Editing a nanobody against a Rothia ATP-binding protein

The target is an ATP-binding protein from Rothia, possibly a single domain of it: MEIKIGIRHISREVTLETKESVETIRTKVADAITNGSLLEITDDKGATTLVPGEQIGYVELGSEEKRRVGFGVGA

The starting binder is a nanobody, numbered sequentially along its chain: QVQLQESGGGLVQAGGSLRLSCAASGSDFTTLANGWYRQAPGKQRELLASIKSDGRMNYADSVKDRFTISRDNAKNTVYLQINSLKPEDTAVYYCNSLVEGPYGRLFNYWGQGTQVTVSS

The predicted pose of the binder on its target:
């Protein structure tokens, strides 16, 4: 799954490939933001990306047009 | 397209209390979590309290016995009760909302902030 992360005050988004599920990534993002901790994602090449939760602007999970009528997923 | 509006700030004497409100407006979003932050001049923005959609709450150690976060789902509003205020609590207070929009997109929206000034 491809993930795109927008970081506050930075125009270039972070793009990475992960084997983690949508639910796992959603939980990690919520935890980083609500606990004031780092979002830590290891991509499929073993590289680790760390983003402070307060700096996360948006996260795009599996950007596909066929999801344009989708609904939110409960936590 | 979520807009957040903070209110309830102002000038207050030390030892006093305020109730900050953060009203969310917009459509087609599911709220996952809310938080309250503050930023004093020349300091980093700090997380004070957060609440997840399932009701789990988190507090910074520095405020956990004076501040209380709560949410009214019917009003789509998050509150921060701030008690026993000290001059060191003087800051701009911000709320945020983590929402899920159309499938696969998470957004972290911020309000514009409300000033809290505590006089000694």
């Amino acid at each position: 799954m491809e993930i795109k992360i927008g970081i506050r005050h930075i125009s270039r988004e972070v793009t990475l490939e992960t084997k983690e599920s949508v639910e796992t990534i959603r939980t990690k993002v919520a935890d980083a933001i609500t606990n004031g901790s780092l979002l830590e994602i290891t991509d499929d090449k073993g590289a680790t990306t760390l983003v402070p939760g307060e700096q996360i602007g948006y996260v795009e999970l599996g950007s596909e047009e066929k999801r344009r009528v989708g609904f939110g997923v409960g936590a | 397209q979520v807009q957040l509006q903070e209110s309830g700030g102002g000038l207050v004497q030390a030892g006093g209390s305020l109730r900050l409100s953060c009203a969310a407006s917009g459509s087609d979003f599911t709220t996952l979590a809310n938080g309250w932050y503050r930023q004093a001049p020349g300091k980093q923005r700090e997380l004070l309290a957060s609440i997840k959609s399932d009701g789990r709450m988190n507090y910074a150690d520095s405020v956990k016995d004076r501040f209380t976060i709560s949410r009214d789902n019917a009003k789509n509003t998050v509150y921060l009760q701030i008690n026993s205020l000290k001059p060191e609590d003087t800051a701009v207070y911000y709320c945020n909302s983590l929402v899920e929009g159309p499938y696969g997109r998470l957004f972290n929206y911020w309000g514009q902030g409300t000033q809290v000034t505590v006089s000694s």

All structures and outcomes here come from computational prediction, and none has been measured in an experiment.

The first trial is Y103D, in the binder's CDR3 loop. What this edit does, in the prediction, is leave binding as it was. The tyrosine has no lasting contact with the target, and neither does the aspartate. Trading a large aromatic ring for a small negative charge is a drastic chemical change, but it probably matters little at a position with no partner. The starting design remains the parent sequence, the one on which the next edit is made.

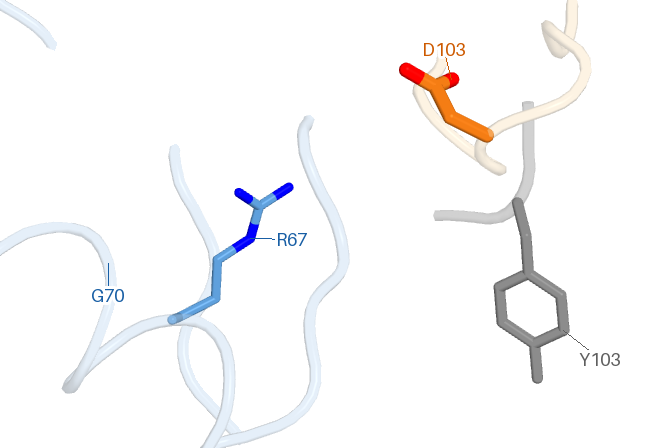
Y103D with target residues R67 and G70, showing the old side chain in gray, the new one in orange and the target's residues in blue. Dashes in these pictures mark polar contacts in a single prediction; the description keeps to bonds found in a majority of the models.

The next trial moves one residue along CDR3. G104H is expected to raise affinity for the target. The glycine only grazes the target's V59 and L61, which lie in a strand. The histidine rests against V22, in a target helix, and against L61, and its backbone forms a hydrogen bond with that of L61. Glycine has no side chain to bury and leaves a loop flexible, so the gain plausibly comes from covering a hydrophobic patch while settling the backbone against the strand. G104H joins the parent sequence.

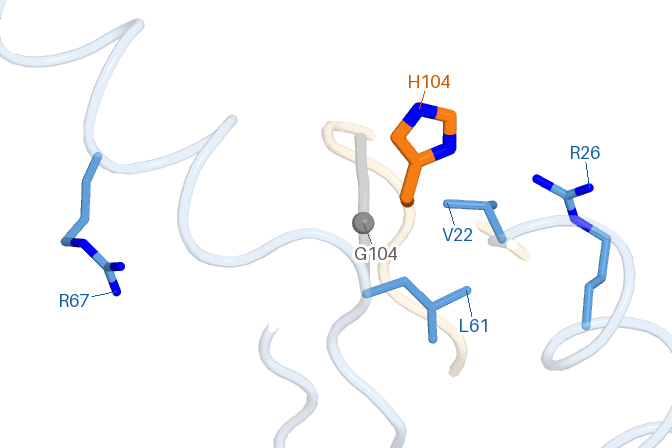
G104H with target residues V22, R26, L61 and R67.

In CDR1, A33V is predicted to make the binder bind the target better. The alanine just brushes the target's T34, whereas the valine sits against A30, I33 and T34, along one face of a target helix. Two extra methyl groups seem to be enough to fill the space beside this largely nonpolar surface. Other contacts shift too: the binder's Y37 and N58 gain packing with target E54 and T34, respectively, while its K52 and N108 lose packing with target D31 and I33. A33V is carried forward.

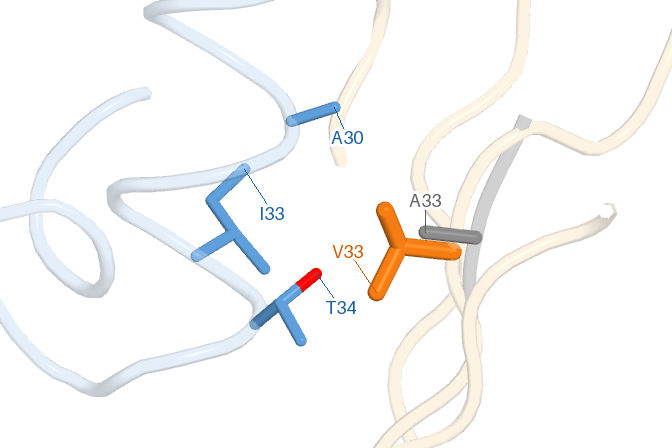
A33V with target residues A30, I33 and T34.

With N108R, in CDR3, the binder likely ranks far below the parent sequence. The asparagine lies against the target's G57, hydrogen-bonds to the backbone of I56 and pairs backbone to backbone with G57. The arginine keeps all of this, touches target I33 and adds hydrogen bonds to the backbones of G53 and E54. Elsewhere, binder Y37 loses its contact with target E54, and binder L106 its contact with R26. The local contacts do not explain so large a drop, though fitting in a long side chain may disturb the rest of the interface. More hydrogen bonds need not mean a better design, and the edit is dropped.

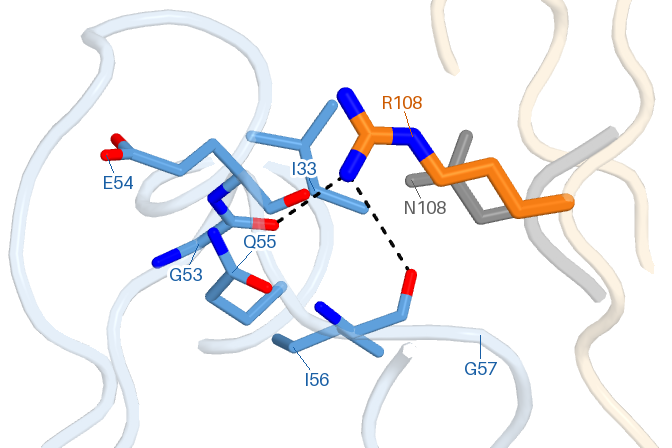
N108R with target residues I33, G53, E54, Q55, I56 and G57.

Put simply, Y103F is predicted to make this binder stick to the target just as before. In the current parent sequence, this CDR3 tyrosine skims the target's L61, and phenylalanine does the same, which suggests that the hydroxyl group contributes little. The neighboring binder residue H104 picks up a hydrogen bond to target R26, with no evident benefit. The parent sequence keeps its tyrosine.

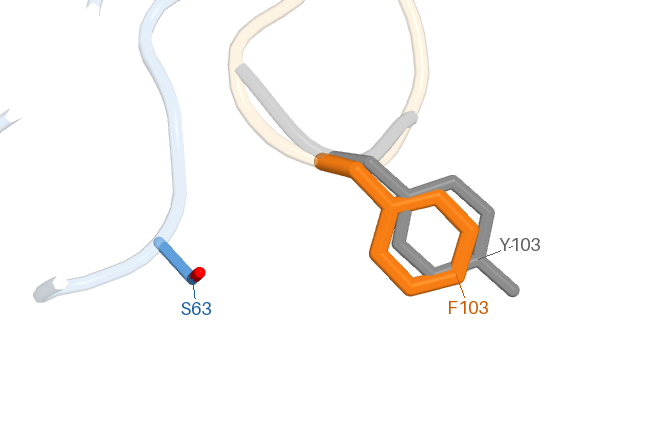
Y103F with target residue S63.

What Y103V does, in the model, is leave binding essentially unchanged. The smaller valine gives up the faint touch on target L61, so the ring appears dispensable too. The contacts of binder Y37 with target E54 and binder L106 with target R26 also disappear. These are the same two that are lost with N108R, so their loss alone is unlikely to account for that earlier drop. Y103V is not kept.

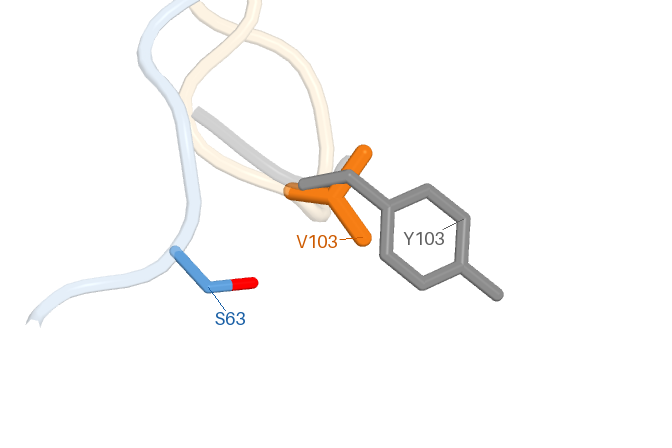
Y103V with target residue S63.

L98T, near the start of CDR3, is expected to lower affinity sharply. The leucine nestles against V29, A30 and I33, a hydrophobic patch on the target helix. With threonine, the prediction no longer places the binder reliably on the target, so there are no new contacts to interpret. Threonine is shorter and more polar, and it probably cannot cover the patch as leucine does. L98 stays.

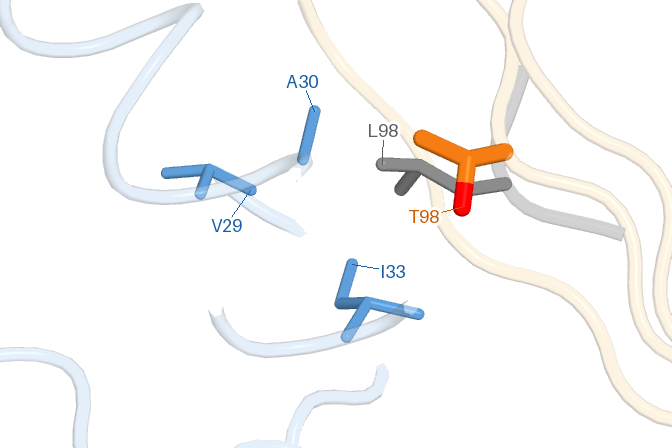
L98T with target residues V29, A30 and I33.

In CDR2, S50I is predicted to make the binder bind the target much worse. The serine sits against the target's T34 and hydrogen-bonds to its backbone, near the end of the helix. The isoleucine variant has no dependable bound arrangement. Isoleucine lacks the hydroxyl group and adds branched bulk, and either change could spoil such a close polar contact. The edit is discarded.

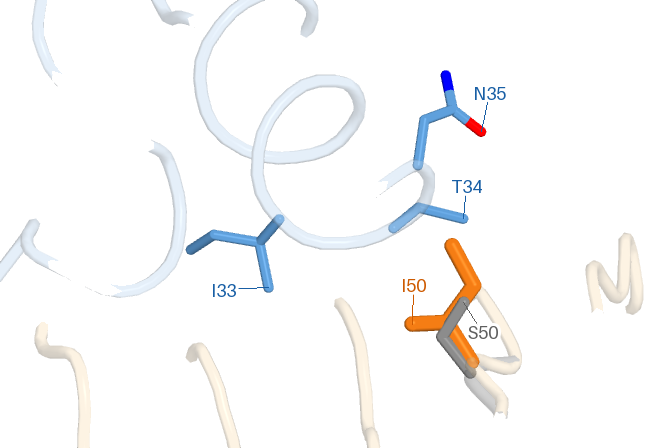
S50I with target residues I33, T34 and N35, with the variant overlaid on the parent sequence's pose.

With L98Y, the binder likely ranks well below the parent sequence. The tyrosine touches the same target residues as the leucine, V29, A30 and I33, but the surroundings change. The binder's V33 loses contact with target I33, Y37 with E54, and N58 its packing with T34, while the binder's L47 gains a contact with N35. The large ring may be wedging nearby residues away from the target. Taken with L98T, this suggests a site suited to a nonpolar side chain of about leucine's size, and the parent sequence retains it.

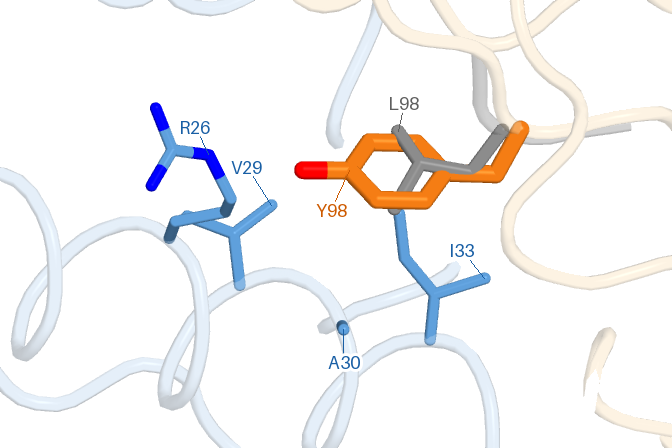
L98Y with target residues R26, V29, A30 and I33.

Put simply, N58D in CDR2 is predicted to make this binder stick to the target far less tightly. The asparagine lies against the target's T34 and hydrogen-bonds to its backbone; with aspartate, the modelled complex becomes uncertain. The two side chains have almost the same shape, but aspartate cannot donate a hydrogen bond and carries a negative charge. Both are likely drawbacks near the C-terminal end of a helix, where backbone carbonyl oxygens are exposed. N58 is retained.

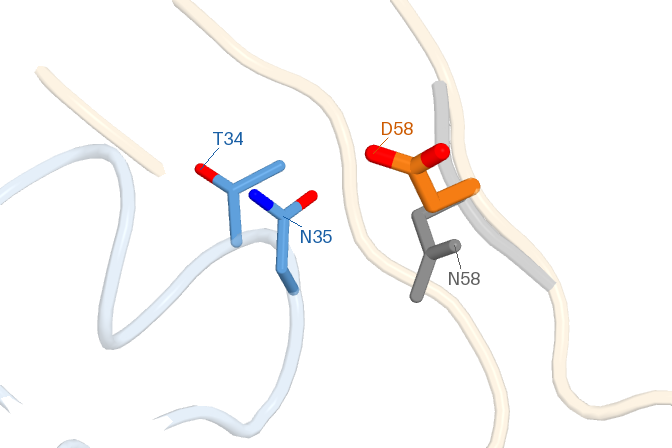
N58D with target residues T34 and N35, with the variant overlaid on the parent sequence's pose.

What L106E does, by prediction, is greatly reduce binding. This CDR3 leucine fits between the target's helix and strand, touching R26, V29 and V59, and its backbone hydrogen-bonds with that of V59. The glutamate variant yields no trustworthy placement. A glutamate might in principle pair with target R26, but it would also put a charge against two valines, and the cost of burying that charge probably dominates. The parent sequence is unchanged.

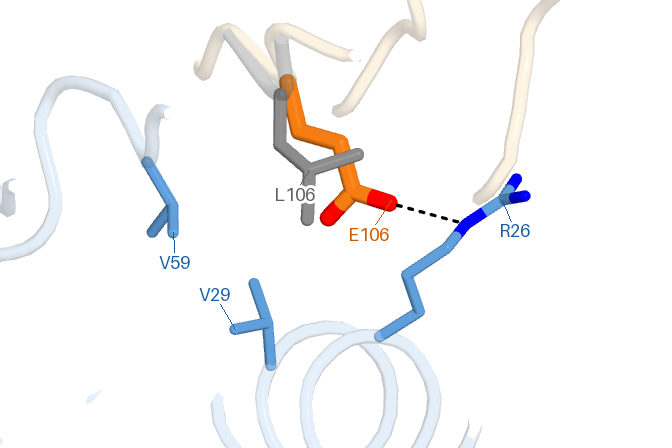
L106E with target residues R26, V29 and V59.

Y103H is expected to leave affinity for the target intact. The histidine, like the tyrosine, makes only a glancing contact with target L61. Aspartate, phenylalanine, valine and histidine all give much the same result here, so this CDR3 side chain seems to lie outside the working interface. The edit is not adopted.

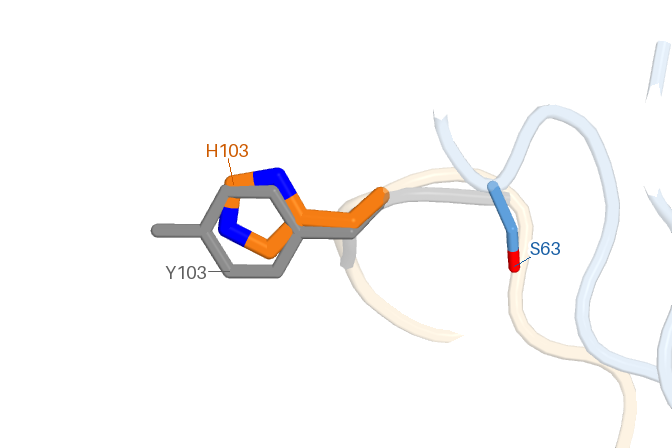
Y103H with target residue S63.

F107H, also in CDR3, is predicted to make the binder bind the target no differently. Both rings lie against Y58 in the target's strand, suggesting that a smaller, more polar flat ring can do the same job. Next door, the binder's N108 gains a contact with target I33 but loses its packing with G57 and its hydrogen bond to the I56 backbone. That hydrogen bond therefore looks less than essential. The parent sequence keeps F107.

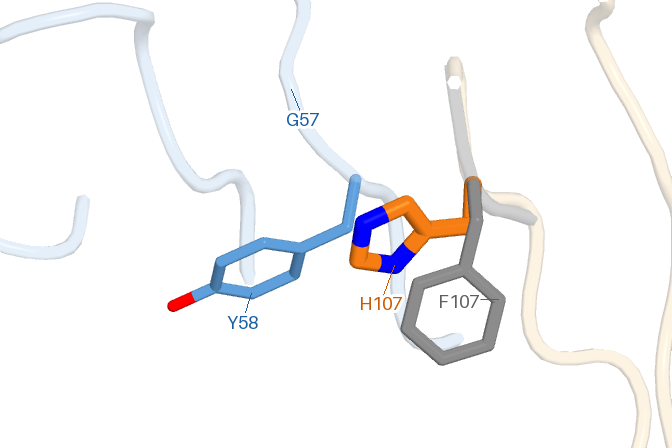
F107H with target residues G57 and Y58.

With K52Y, in CDR2, the binder likely falls far behind the parent sequence. The lysine forms a salt bridge with the target's D31 and leans against T34. With tyrosine, the prediction cannot settle on how the two proteins meet. The edit removes the positive charge and replaces a flexible chain with a bulky ring, and this trial cannot tell which matters more. K52 stays.

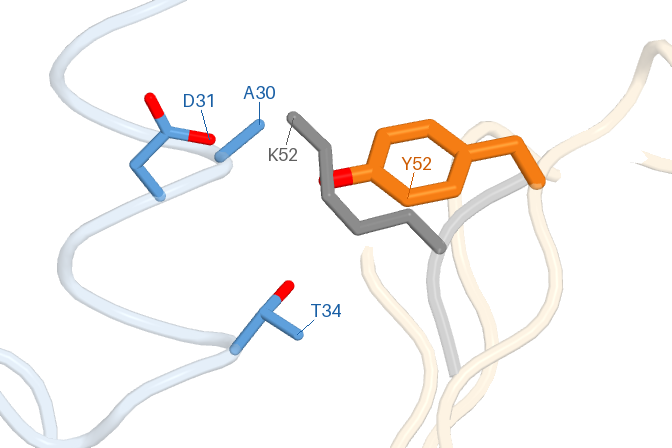
K52Y with target residues A30, D31 and T34.

Put simply, N108Y is predicted to make this binder stick to the target much less tightly. The asparagine fits against the target's G57, with hydrogen bonds to the backbones of I56 and G57, whereas the tyrosine variant gives no credible docked structure. Arginine and tyrosine differ in chemistry, but both are much larger than asparagine, so limited room is a reasonable inference at this position. The edit is set aside.

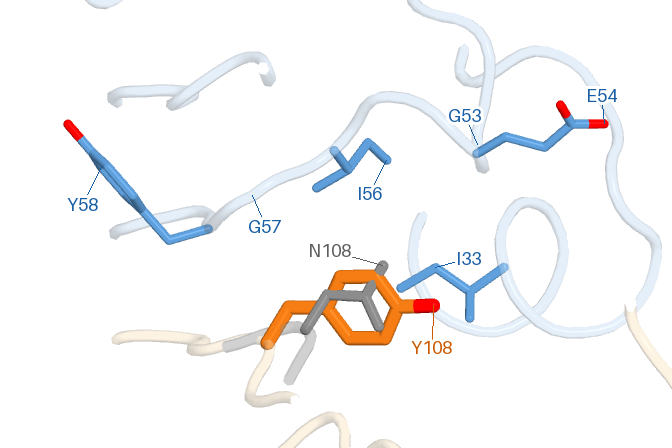
N108Y with target residues I33, G53, E54, I56, G57 and Y58.

What G101L does, in the prediction, is boost binding. Neither the glycine nor the leucine at this CDR3 position holds a consistent contact with the target, so the contacts do not explain the gain. Replacing a flexible glycine might help the loop hold its bound shape, but that is conjecture. G101L is carried forward.

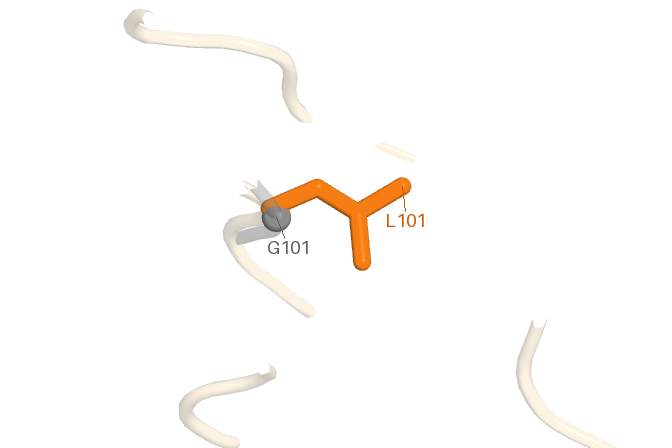
G101L, with no target residue near enough to be drawn.

The best design combines A33V, G101L and G104H. It is predicted to bind far better than the starting design, and its interface is modelled with confidence. Its sequence is: QVQLQESGGGLVQAGGSLRLSCAASGSDFTTLVNGWYRQAPGKQRELLASIKSDGRMNYADSVKDRFTISRDNAKNTVYLQINSLKPEDTAVYYCNSLVELPYHRLFNYWGQGTQVTVSS

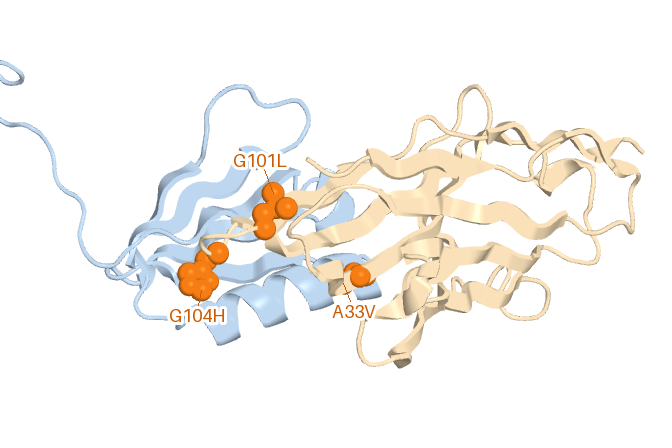
The whole final complex, with the target in pale blue, the binder in pale orange and the side chains that differ from the start as orange spheres.

The predictions favor a binder that covers the target's helix and the strand beside it with well-fitted, mostly nonpolar side chains. That means leucine at binder position 98 and valine at 33 against the patch spanning target V29, A30, I33 and T34, leucine at 106 between helix and strand, and histidine at 104 against target V22 and L61. The backbones of binder residues 104, 106 and 108 pair with target L61, V59 and G57. Position 108 appears to need a compact side chain such as asparagine, while either phenylalanine or histidine serves at 107 against target Y58.

Toward the end of the helix, the predictions favor polar partners: small hydrogen-bond donors at binder positions 50 and 58 for the backbone of target T34, and lysine at 52 for target D31. The binder's L32 and E100 also meet target R26, and its R105 meets E60, though no trial tests them. Away from the main contacts, position 103 accepts varied side chains, and leucine is preferred to glycine at 101. The changes to avoid are added bulk at 50, 52, 98 or 108, a short polar residue at 98, and a negative charge at 58 or 106.